Antibody Fv mutants against 6-pyruvoyl tetrahydropterin synthase

Target, 6-pyruvoyl tetrahydropterin synthase from Candidatus Altarchaeales: MHYVEILSDFSTSHFLESEYIHGHNFKINAKFYGNLDKGGMLIDFYKAKDALDKICAQFDHKVMLPLSAENGKDNATTATNKISVQEKNYEISNDDIVFIPIRATTAEYVAEHITNQLKEKFKTQNLKISVELEENYDSSATFFE

Starting Fv, heavy and light chains each numbered sequentially: VH: QVQLQESGPGLVKPSETLSLTCTVSGFSISKGLWHWVRQAPGKGLEWLGVIFNLGRTKYNTPFTSRLTISVDTSKNQFSLKLSSVTAADTAVYYCAREVNDPFDHWGQGTLVTVSS VL: EIVLTQSPDFQSVTPKEKVTITCRASQSVSKYLHWYQQKPDQSPKLLIKHASTLLSGIPSRFSGSGSGTDFTLTINSLEAEDAATYYCQQTLEVEVTFGQGTKLEIK

A model of the two together, with the target as the first chain:
């Protein structure tokens, strides 16, 4: 079994239940595992890089929020979302937010979410995918399927 | 509310450069992906290219030698330049926004005619 | 390049009837197939994303189905304002392609 490794990055902010808003420069490493085709290729590097970069652009320069934090069904009349964390209140422009269908915006859940997006994108190629999300210079979380 | 508006000359001479600008209001251009699409009279939609929020571009293969897409974040605009035009480049040109796959907002389009 | 071929190119349709438009991809695009409506002298309007997800504000008579290479846009009980050209689009690759279009007219 062979693998291809693709790197990308994004800068994002988030809240965790026990923490105030803070930001990270995430380095992301996506590994695609599978068998080579007739030409000795597992996956097109440029297509994999394009896919990963497009996913990262969703988060870049955004505040990540769980989907449950969205203000309501119709945001057409409100341009902001309100968040309360501990003793602080925030009002954030909707165009600065990315809502993610995960329970919390931990590196572990975000890595899993990105893996699921990549898996769907490459669904027909029968690949196994691993995503490592390095949130600081000395720590990372990895989702391995 | 998000609005996109194409602007630029409606008439361009053969062999010259077609230049268009898309002005974005109600949304920061740094927060999305920005596309150009064209439509020749009576024909279908043709994707030209995209500029990512970090400035990286990807162009439709036939246009890679002639097409340049750029962004001016201070004016909240992005632009298209297509060099060495011919009558085959006569079309309505659209700008479009992508935030969460696929294109959710389009400009109204501007007709560019390539004629002597 | 991923080629999208729509059928039919043109259809004359009676109000209240069911309309089916197909889009076939030259290779699998998974769920990354979308449908647009374009009325004369207007820009395209997104109707359905990811094969079957109906956009907010789009009438429920529109539906989409399919995965891989074969996709269908269905209009149940056609209304007069549905006369337009319909395009499929794939975004599996960043190099986006559109189908050639299907024009619907009212009989």
């Amino acid at each position: 079994m062979h693998y291809v490794e693709i790197l990308s990055d994004f800068s994002t902010s988030h809240f965790l239940e026990s923490e105030y808003i803070h930001g990270h420069n995430f380095k992301i490493n996506a590994k695609f595992y599978g068998n080579l085709d007739k030409g000795g290729m597992l996956i097109d590097f440029y297509k994999a890089k394009d896919a990963l970069d497009k996913i990262c652009a969703q988060f870049d320069h955004k505040v990540m929020l769980p989907l449950s934090a969205e203000n309501g069904k119709d945001n057409a009349t409100t341009a902001t979302n309100k968040i309360s964390v501990q003793e602080k209140n925030y009002e954030i422009s909707n165009d600065d937010i990315v809502f993610i269908p995960i329970r919390a915006t931990t590196a572990e859940y975000v890595a899993e979410h990105i893996t699921n997006q990549l898996k769907e994108k490459f669904k027909t190629q029968n690949l196994k995918i691993s995503v490592e999300l390095e949130e600081n210079y000395d720590s990372s979380a990895t989702f391995f399927e | 509310q998000v609005q996109l508006q194409e602007s630029g000359p409606g008439l361009v001479k053969p062999s010259e450069t077609l230049s268009l600008t898309c002005t974005v209001s109600g949304f920061s251009i740094s927060k999305g992906l920005w596309h150009w699409v064209r439509q020749a009279p009576g024909k279908g939609l043709e994707w030209l290219g995209v500029i990512f929020n970090l400035g990286r571009t990807k162009y439709n293969t036939p246009f890679t030698s002639r097409l340049t897409i750029s962004v001016d974040t201070s004016k909240n605009q992005f632009s298209l330049k297509l060099s060495s035009v011919t009558a085959a480049d006569t079309a309505v040109y659209y700008c479009a926004r992508e935030v969460n796959d696929p294109f959710d907002h389009w400009g109204q389009g501007t007709l560019v005619t390539v004629s002597s | 390049e991923i080629v999208l071929t729509q059928s039919p190119d043109f259809q004359s349709v009676t109000p209240k009837e069911k309309v089916t438009i197909t889009c076939r991809a030259s290779q699998s695009v998974s769920k990354y197939l979308h449908w647009y409506q374009q009325k004369p002298d207007q820009s395209p309007k997104l109707l359905i994303k990811h094969a079957s997800t109906l956009l907010s504000g789009i009438p429920s008579r529109f539906s989409g189905s399919g995965s891989g290479t074969d996709f269908t846009l269905t209009i149940n009980s056609l209304e007069a304002e549905d006369a337009a050209t319909y395009y499929c689009q794939q975004t599996l690759e960043v190099e986006v392609t559109f189908g050639q279009g299907t024009k619907l007219e009212i009989k």

All structures and binding outcomes here are computed predictions, and none has been measured.

Mutant 1. The edit is heavy D101Y, in CDR-H3, where Asp101 forms a salt bridge with target Lys54. With this edit, predicted binding stays about the same. The pose shifts, and Tyr101 lies against target Lys54 and Gln58 and hydrogen-bonds to target Gln117. Other contacts rearrange: heavy Lys31 meets target His61, for example, while light Glu93 loses its salt bridge to target Lys47. Gains and losses probably cancel, and the starting design remains the incumbent.

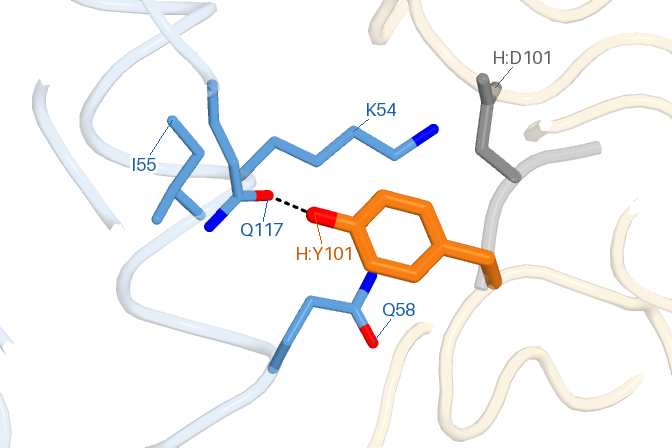
Heavy D101Y, with the old side chain in gray, the new one in orange, and target Lys54, Ile55, Gln58 and Gln117 in blue. Throughout, dashed lines are the polar contacts of just the one model drawn; the text counts only contacts that most of the models share.

Mutant 2. Heavy R56E replaces a CDR-H2 arginine that forms salt bridges with target Asp50 and Asp53. The mutant is predicted to lose much of its affinity. No reliable pose emerges, so there are no new contacts to read. A carboxylate facing these helix aspartates would likely turn attraction into repulsion. Heavy Arg56 stays.

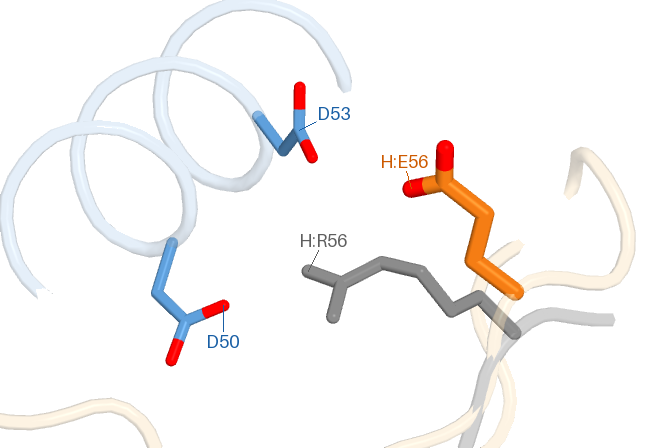
Heavy R56E with target Asp50 and Asp53.

Mutant 3. Light V94Y changes a CDR-L3 valine that rests against target Asp50 and Lys54. Computed binding after the edit is far weaker. The Fv cannot be placed on the target with confidence. One plausible reason is that the space against this helix fits a compact side chain and cannot take a phenol ring. The incumbent holds.

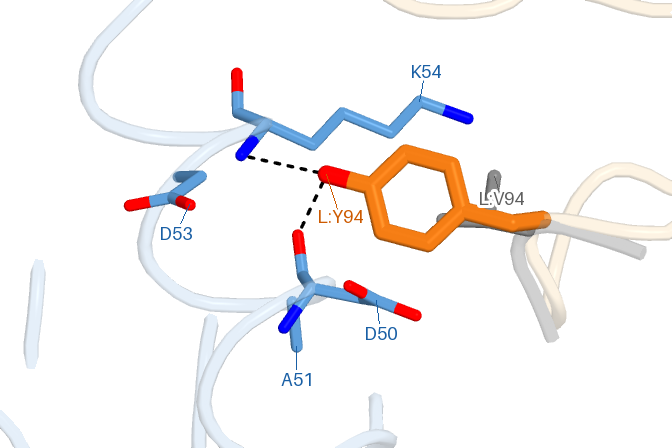
Light V94Y with target Asp50, Ala51, Asp53 and Lys54.

Mutant 4. Heavy F52G removes a CDR-H2 ring that lies against target Asp53 and Lys54. The modelled interface binds far worse, and the prediction settles on no dependable arrangement. Glycine presumably leaves a gap where the ring covered the helix, and it may also loosen the loop that carries heavy Arg56 and Lys58. The edit is dropped.

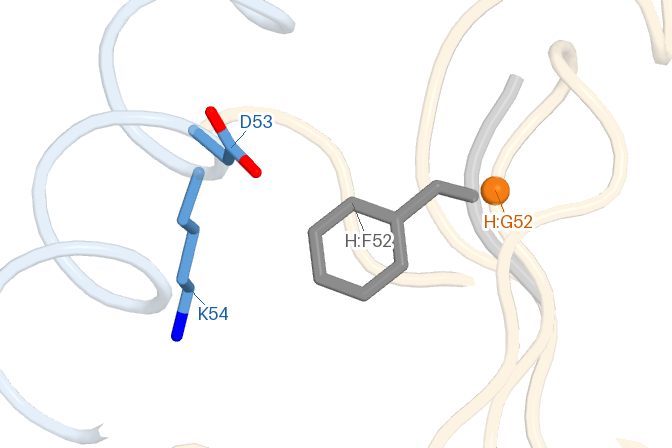
Heavy F52G laid onto the earlier design's pose, with target Asp53 and Lys54.

Mutant 5. Heavy V99N alters a CDR-H3 valine that only grazes target Gln58. Predicted binding is improved. Asn99 hydrogen-bonds to target Lys62 and to the backbone of target Asp95. Heavy Asn100 also bonds to target Lys62, heavy Lys31 meets target His61, and heavy Leu33 meets target Lys54, although heavy Asp101 gives up its salt bridge to that lysine. The gain likely comes from an amide engaging polar loop groups that valine's side chain cannot bond to. This mutant becomes the incumbent.

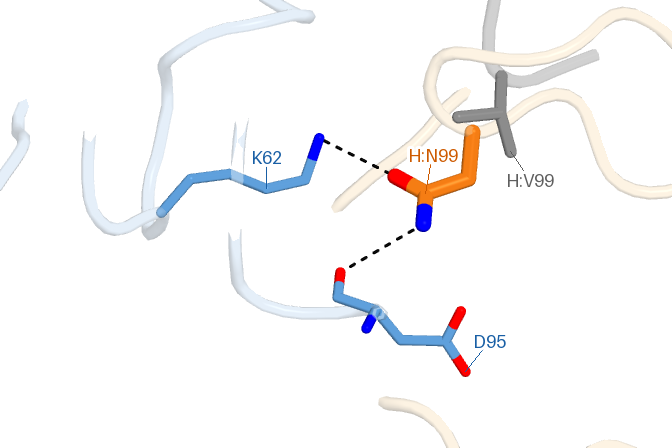
Heavy V99N with target Lys62 and Asp95.

Mutant 6. Heavy D101K reverses the charge of Asp101, which has no persistent target contact in the incumbent. If this edit is introduced, binding is expected to weaken sharply. There is no trustworthy pose to inspect. Since this position lay beside target Lys54 in the starting design and accepted neutral tyrosine, repulsion between positive charges is a reasonable guess. Heavy Asp101 is retained.

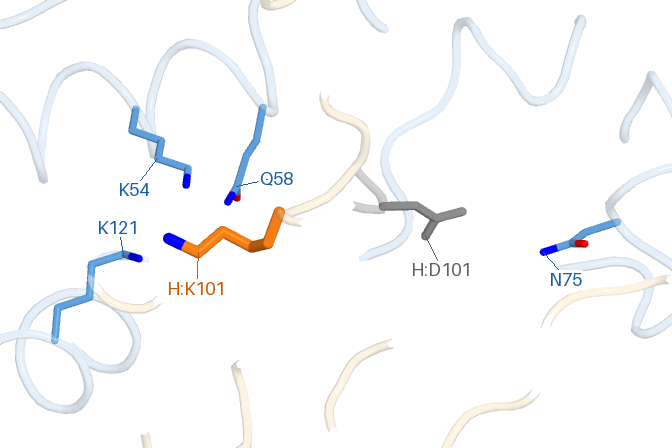
Heavy D101K laid onto the earlier design's pose, with target Lys54, Gln58, Asn75 and Lys121.

Mutant 7. Light V94N puts a polar amide in place of the valine touching target Asp50 and Lys54. The mutant is predicted to lose affinity. Asn94 touches the same residues, but heavy Arg56 loses its salt bridge to target Asp50 and comes near the like charge of target Lys49. Heavy Lys58 also stops packing against target Asp50. Taken with the tyrosine result, this suggests that a small nonpolar side chain seats best here and helps keep the neighboring charges aligned. The incumbent stands.

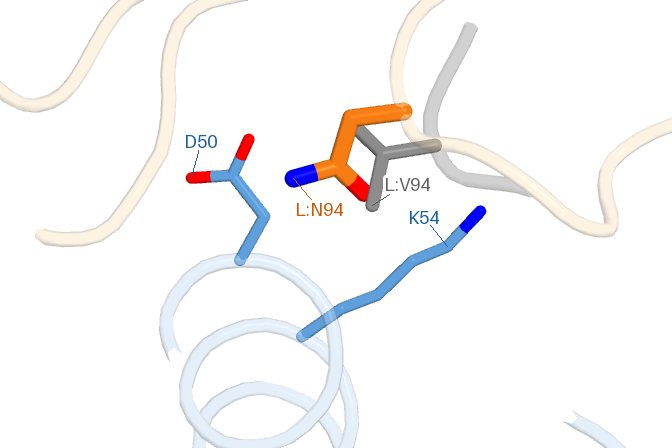
Light V94N with target Asp50 and Lys54.

Mutant 8. Light L92F enlarges a CDR-L3 leucine that lies against target Lys121 and makes a backbone hydrogen bond to it. Modelled binding after the edit is stronger. Phe92 keeps these contacts, light Tyr32 gains a hydrogen bond to target Glu120, and light Glu95 no longer sits near the like charge of target Asp50. The light chain may be seated more favorably, though the contacts of Phe92 itself do not explain the gain. The edit joins heavy V99N in the incumbent.

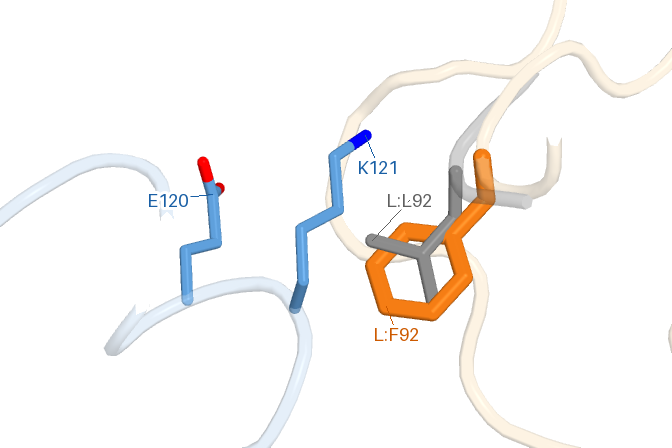
Light L92F with target Glu120 and Lys121.

Mutant 9. Heavy K31S shortens a CDR-H1 lysine that touches target His61 and Lys62 and forms a salt bridge with target Asp96. The computed interface binds about as well as before. Ser31 hydrogen-bonds to the backbone of target Asp60, while heavy Asn100 loses its bonds to target Lys62 and the backbone of target Ile97. Either the new bond compensates or the lost contacts contribute little. The incumbent keeps heavy Lys31.

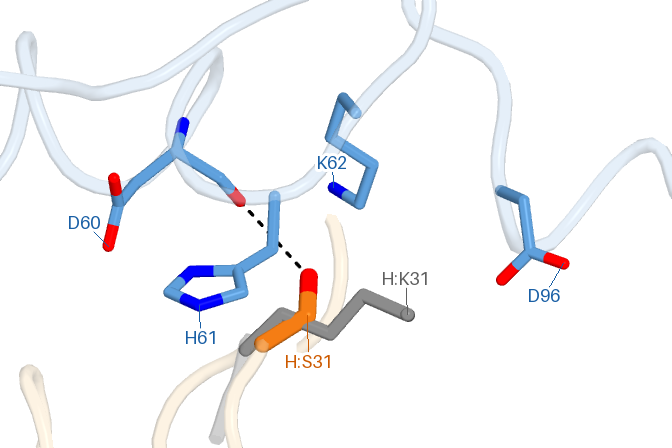
Heavy K31S with target Asp60, His61, Lys62 and Asp96.

Mutant 10. Heavy L54K places a charge on CDR-H2, where Leu54 makes no consistent contact with the target. In predicted binding, the mutant is improved. Heavy Lys54 forms a salt bridge with target Asp9, on a strand, and hydrogen-bonds to its backbone. Heavy Asn53 now touches target Ala57 and bonds to target Asp60, and heavy Phe52 gains contact with target Lys54. Heavy Leu33 and Asn100 let go of target Lys54 and Lys62, respectively. The long cationic side chain probably anchors the loop to an acid that leucine could not use. The edit is carried into the incumbent.

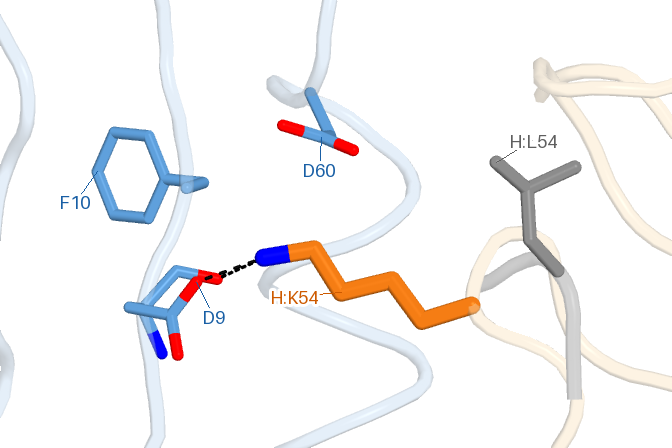
Heavy L54K with target Asp9, Phe10 and Asp60.

Mutant 11. Heavy K31I replaces the lysine that now lies against target His61 and pairs with target Asp96. With isoleucine there, binding is expected to stay about the same. Ile31 keeps the histidine contact and forgoes the salt bridge. Serine also managed without that bridge, so it seems to add little, as is common for ion pairs exposed to water. The incumbent is unchanged.

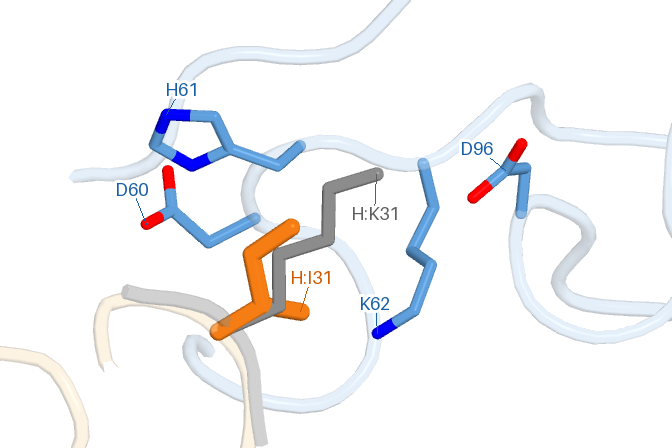
Heavy K31I with target Asp60, His61, Lys62 and Asp96.

Mutant 12. Light F92I swaps the ring resting on target Lys121 for a branched aliphatic side chain. The mutant is predicted to keep roughly the incumbent's affinity. Ile92 rests on the same lysine, so an aromatic ring appears unnecessary. The contacts do not show why isoleucine matches phenylalanine when leucine, in an earlier background, fell short. Light Phe92 stays.

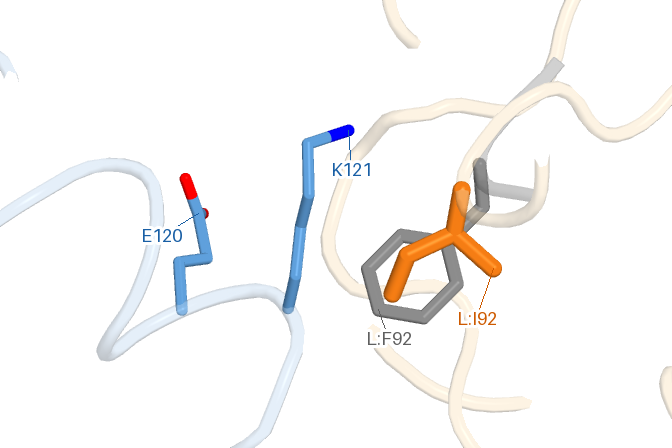
Light F92I with target Glu120 and Lys121.

Mutant 13. Heavy K58Y changes a CDR-H2 lysine that both packs against target Asp50 and forms a salt bridge with it. Computed binding after the edit is weaker. Tyr58 retains only the packing. Light Glu93 also loses its bridge to target Lys47, and heavy Asn53 leaves target Ala57. A new bridge from heavy Lys54 to target Asp60 apparently cannot make up the difference, which suggests that positive charge beside target Asp50 matters. The edit is set aside.

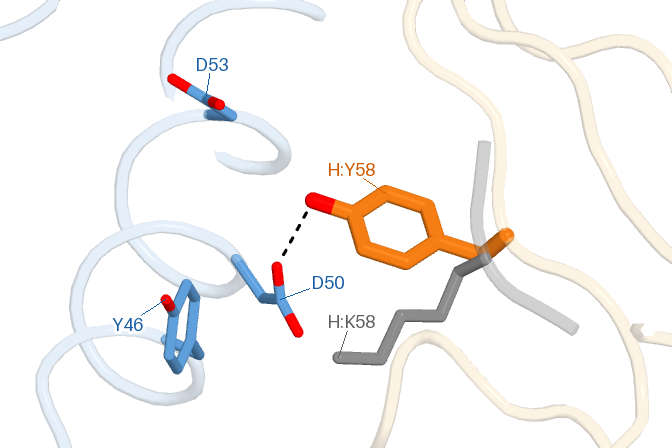
Heavy K58Y with target Tyr46, Asp50 and Asp53.

Mutant 14. Light E93D shortens a CDR-L3 glutamate that pairs with target Lys47. The modelled interface binds much as before. Asp93 pairs with target Lys121 instead, and light Glu95 is no longer close to target Asp50. With a lysine in reach of either acid, one salt bridge likely substitutes for the other. The incumbent keeps light Glu93.

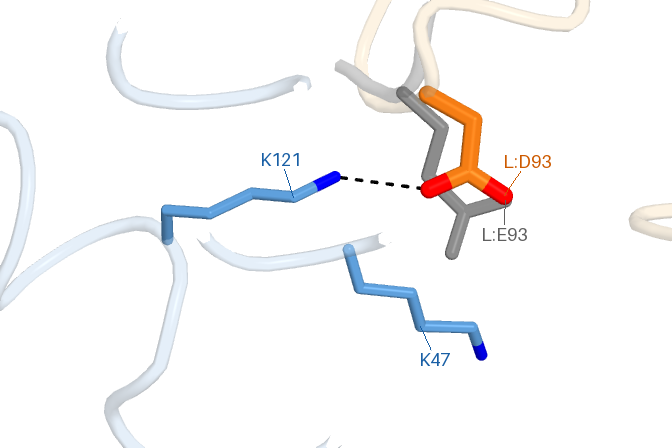
Light E93D with target Lys47 and Lys121.

Mutant 15. Heavy F52V puts a smaller hydrophobic side chain in place of the ring on target Asp53 and Lys54. Predicted binding is impaired. Val52 reaches only target Asp53. Heavy Asn53 loses target Ala57 and heavy Lys54 loses its bond to the backbone of target Asp9, although heavy Asn100 regains target Lys62. The penalty is milder than with glycine, consistent with bulk here covering the helix and supporting CDR-H2. Heavy Phe52 is kept.

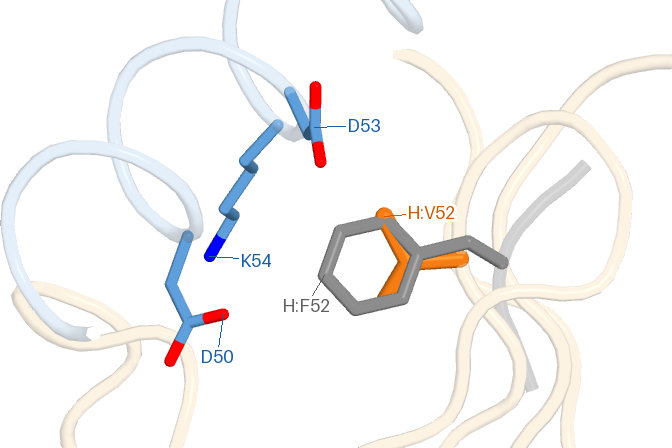
Heavy F52V with target Asp50, Asp53 and Lys54.

The best design overall is mutant 10, which carries heavy L54K/V99N and light L92F. It is predicted to bind far better than the start, and its interface is modelled with confidence.

Final Fv: VH: QVQLQESGPGLVKPSETLSLTCTVSGFSISKGLWHWVRQAPGKGLEWLGVIFNKGRTKYNTPFTSRLTISVDTSKNQFSLKLSSVTAADTAVYYCARENNDPFDHWGQGTLVTVSS VL: EIVLTQSPDFQSVTPKEKVTITCRASQSVSKYLHWYQQKPDQSPKLLIKHASTLLSGIPSRFSGSGSGTDFTLTINSLEAEDAATYYCQQTFEVEVTFGQGTKLEIK

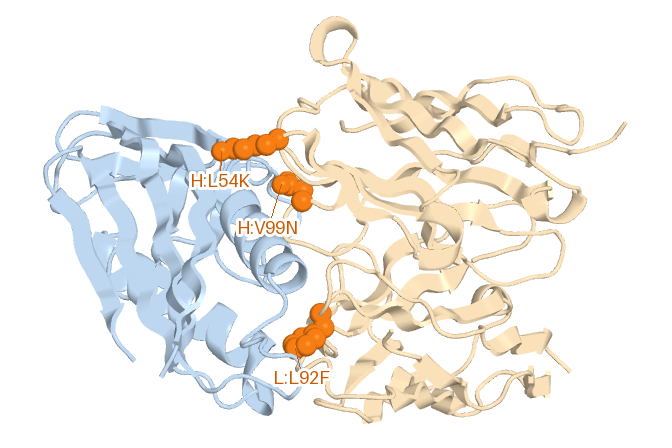
The whole final complex, with the target in pale blue, the binder in pale orange and the side chains that differ from the start as orange spheres.

The predictions favor a binder that matches both the charges and the shape of the target helix bearing Asp50, Asp53 and Lys54. CDR-H2 does best when positive, with heavy Arg56 and Lys58 facing the helix aspartates and heavy Lys54 reaching target Asp9. Packing against that helix calls for a large ring at heavy 52 and a compact nonpolar side chain at light 94. Beyond it, the models prefer a hydrogen-bonding amide at heavy 99 for target Lys62 and the Asp95 backbone, and phenylalanine or isoleucine at light 92 against target Lys121.

There is predicted latitude at heavy 31, which accepts lysine, serine or isoleucine, and at light 93, which accepts either acid. The predictions argue against an acid at heavy 56, trading the charge at heavy 58 for a ring, shrinking heavy 52, and a bulky or polar residue at light 94. They also disfavor lysine at heavy 101, even when the aspartate it replaces makes no lasting contact.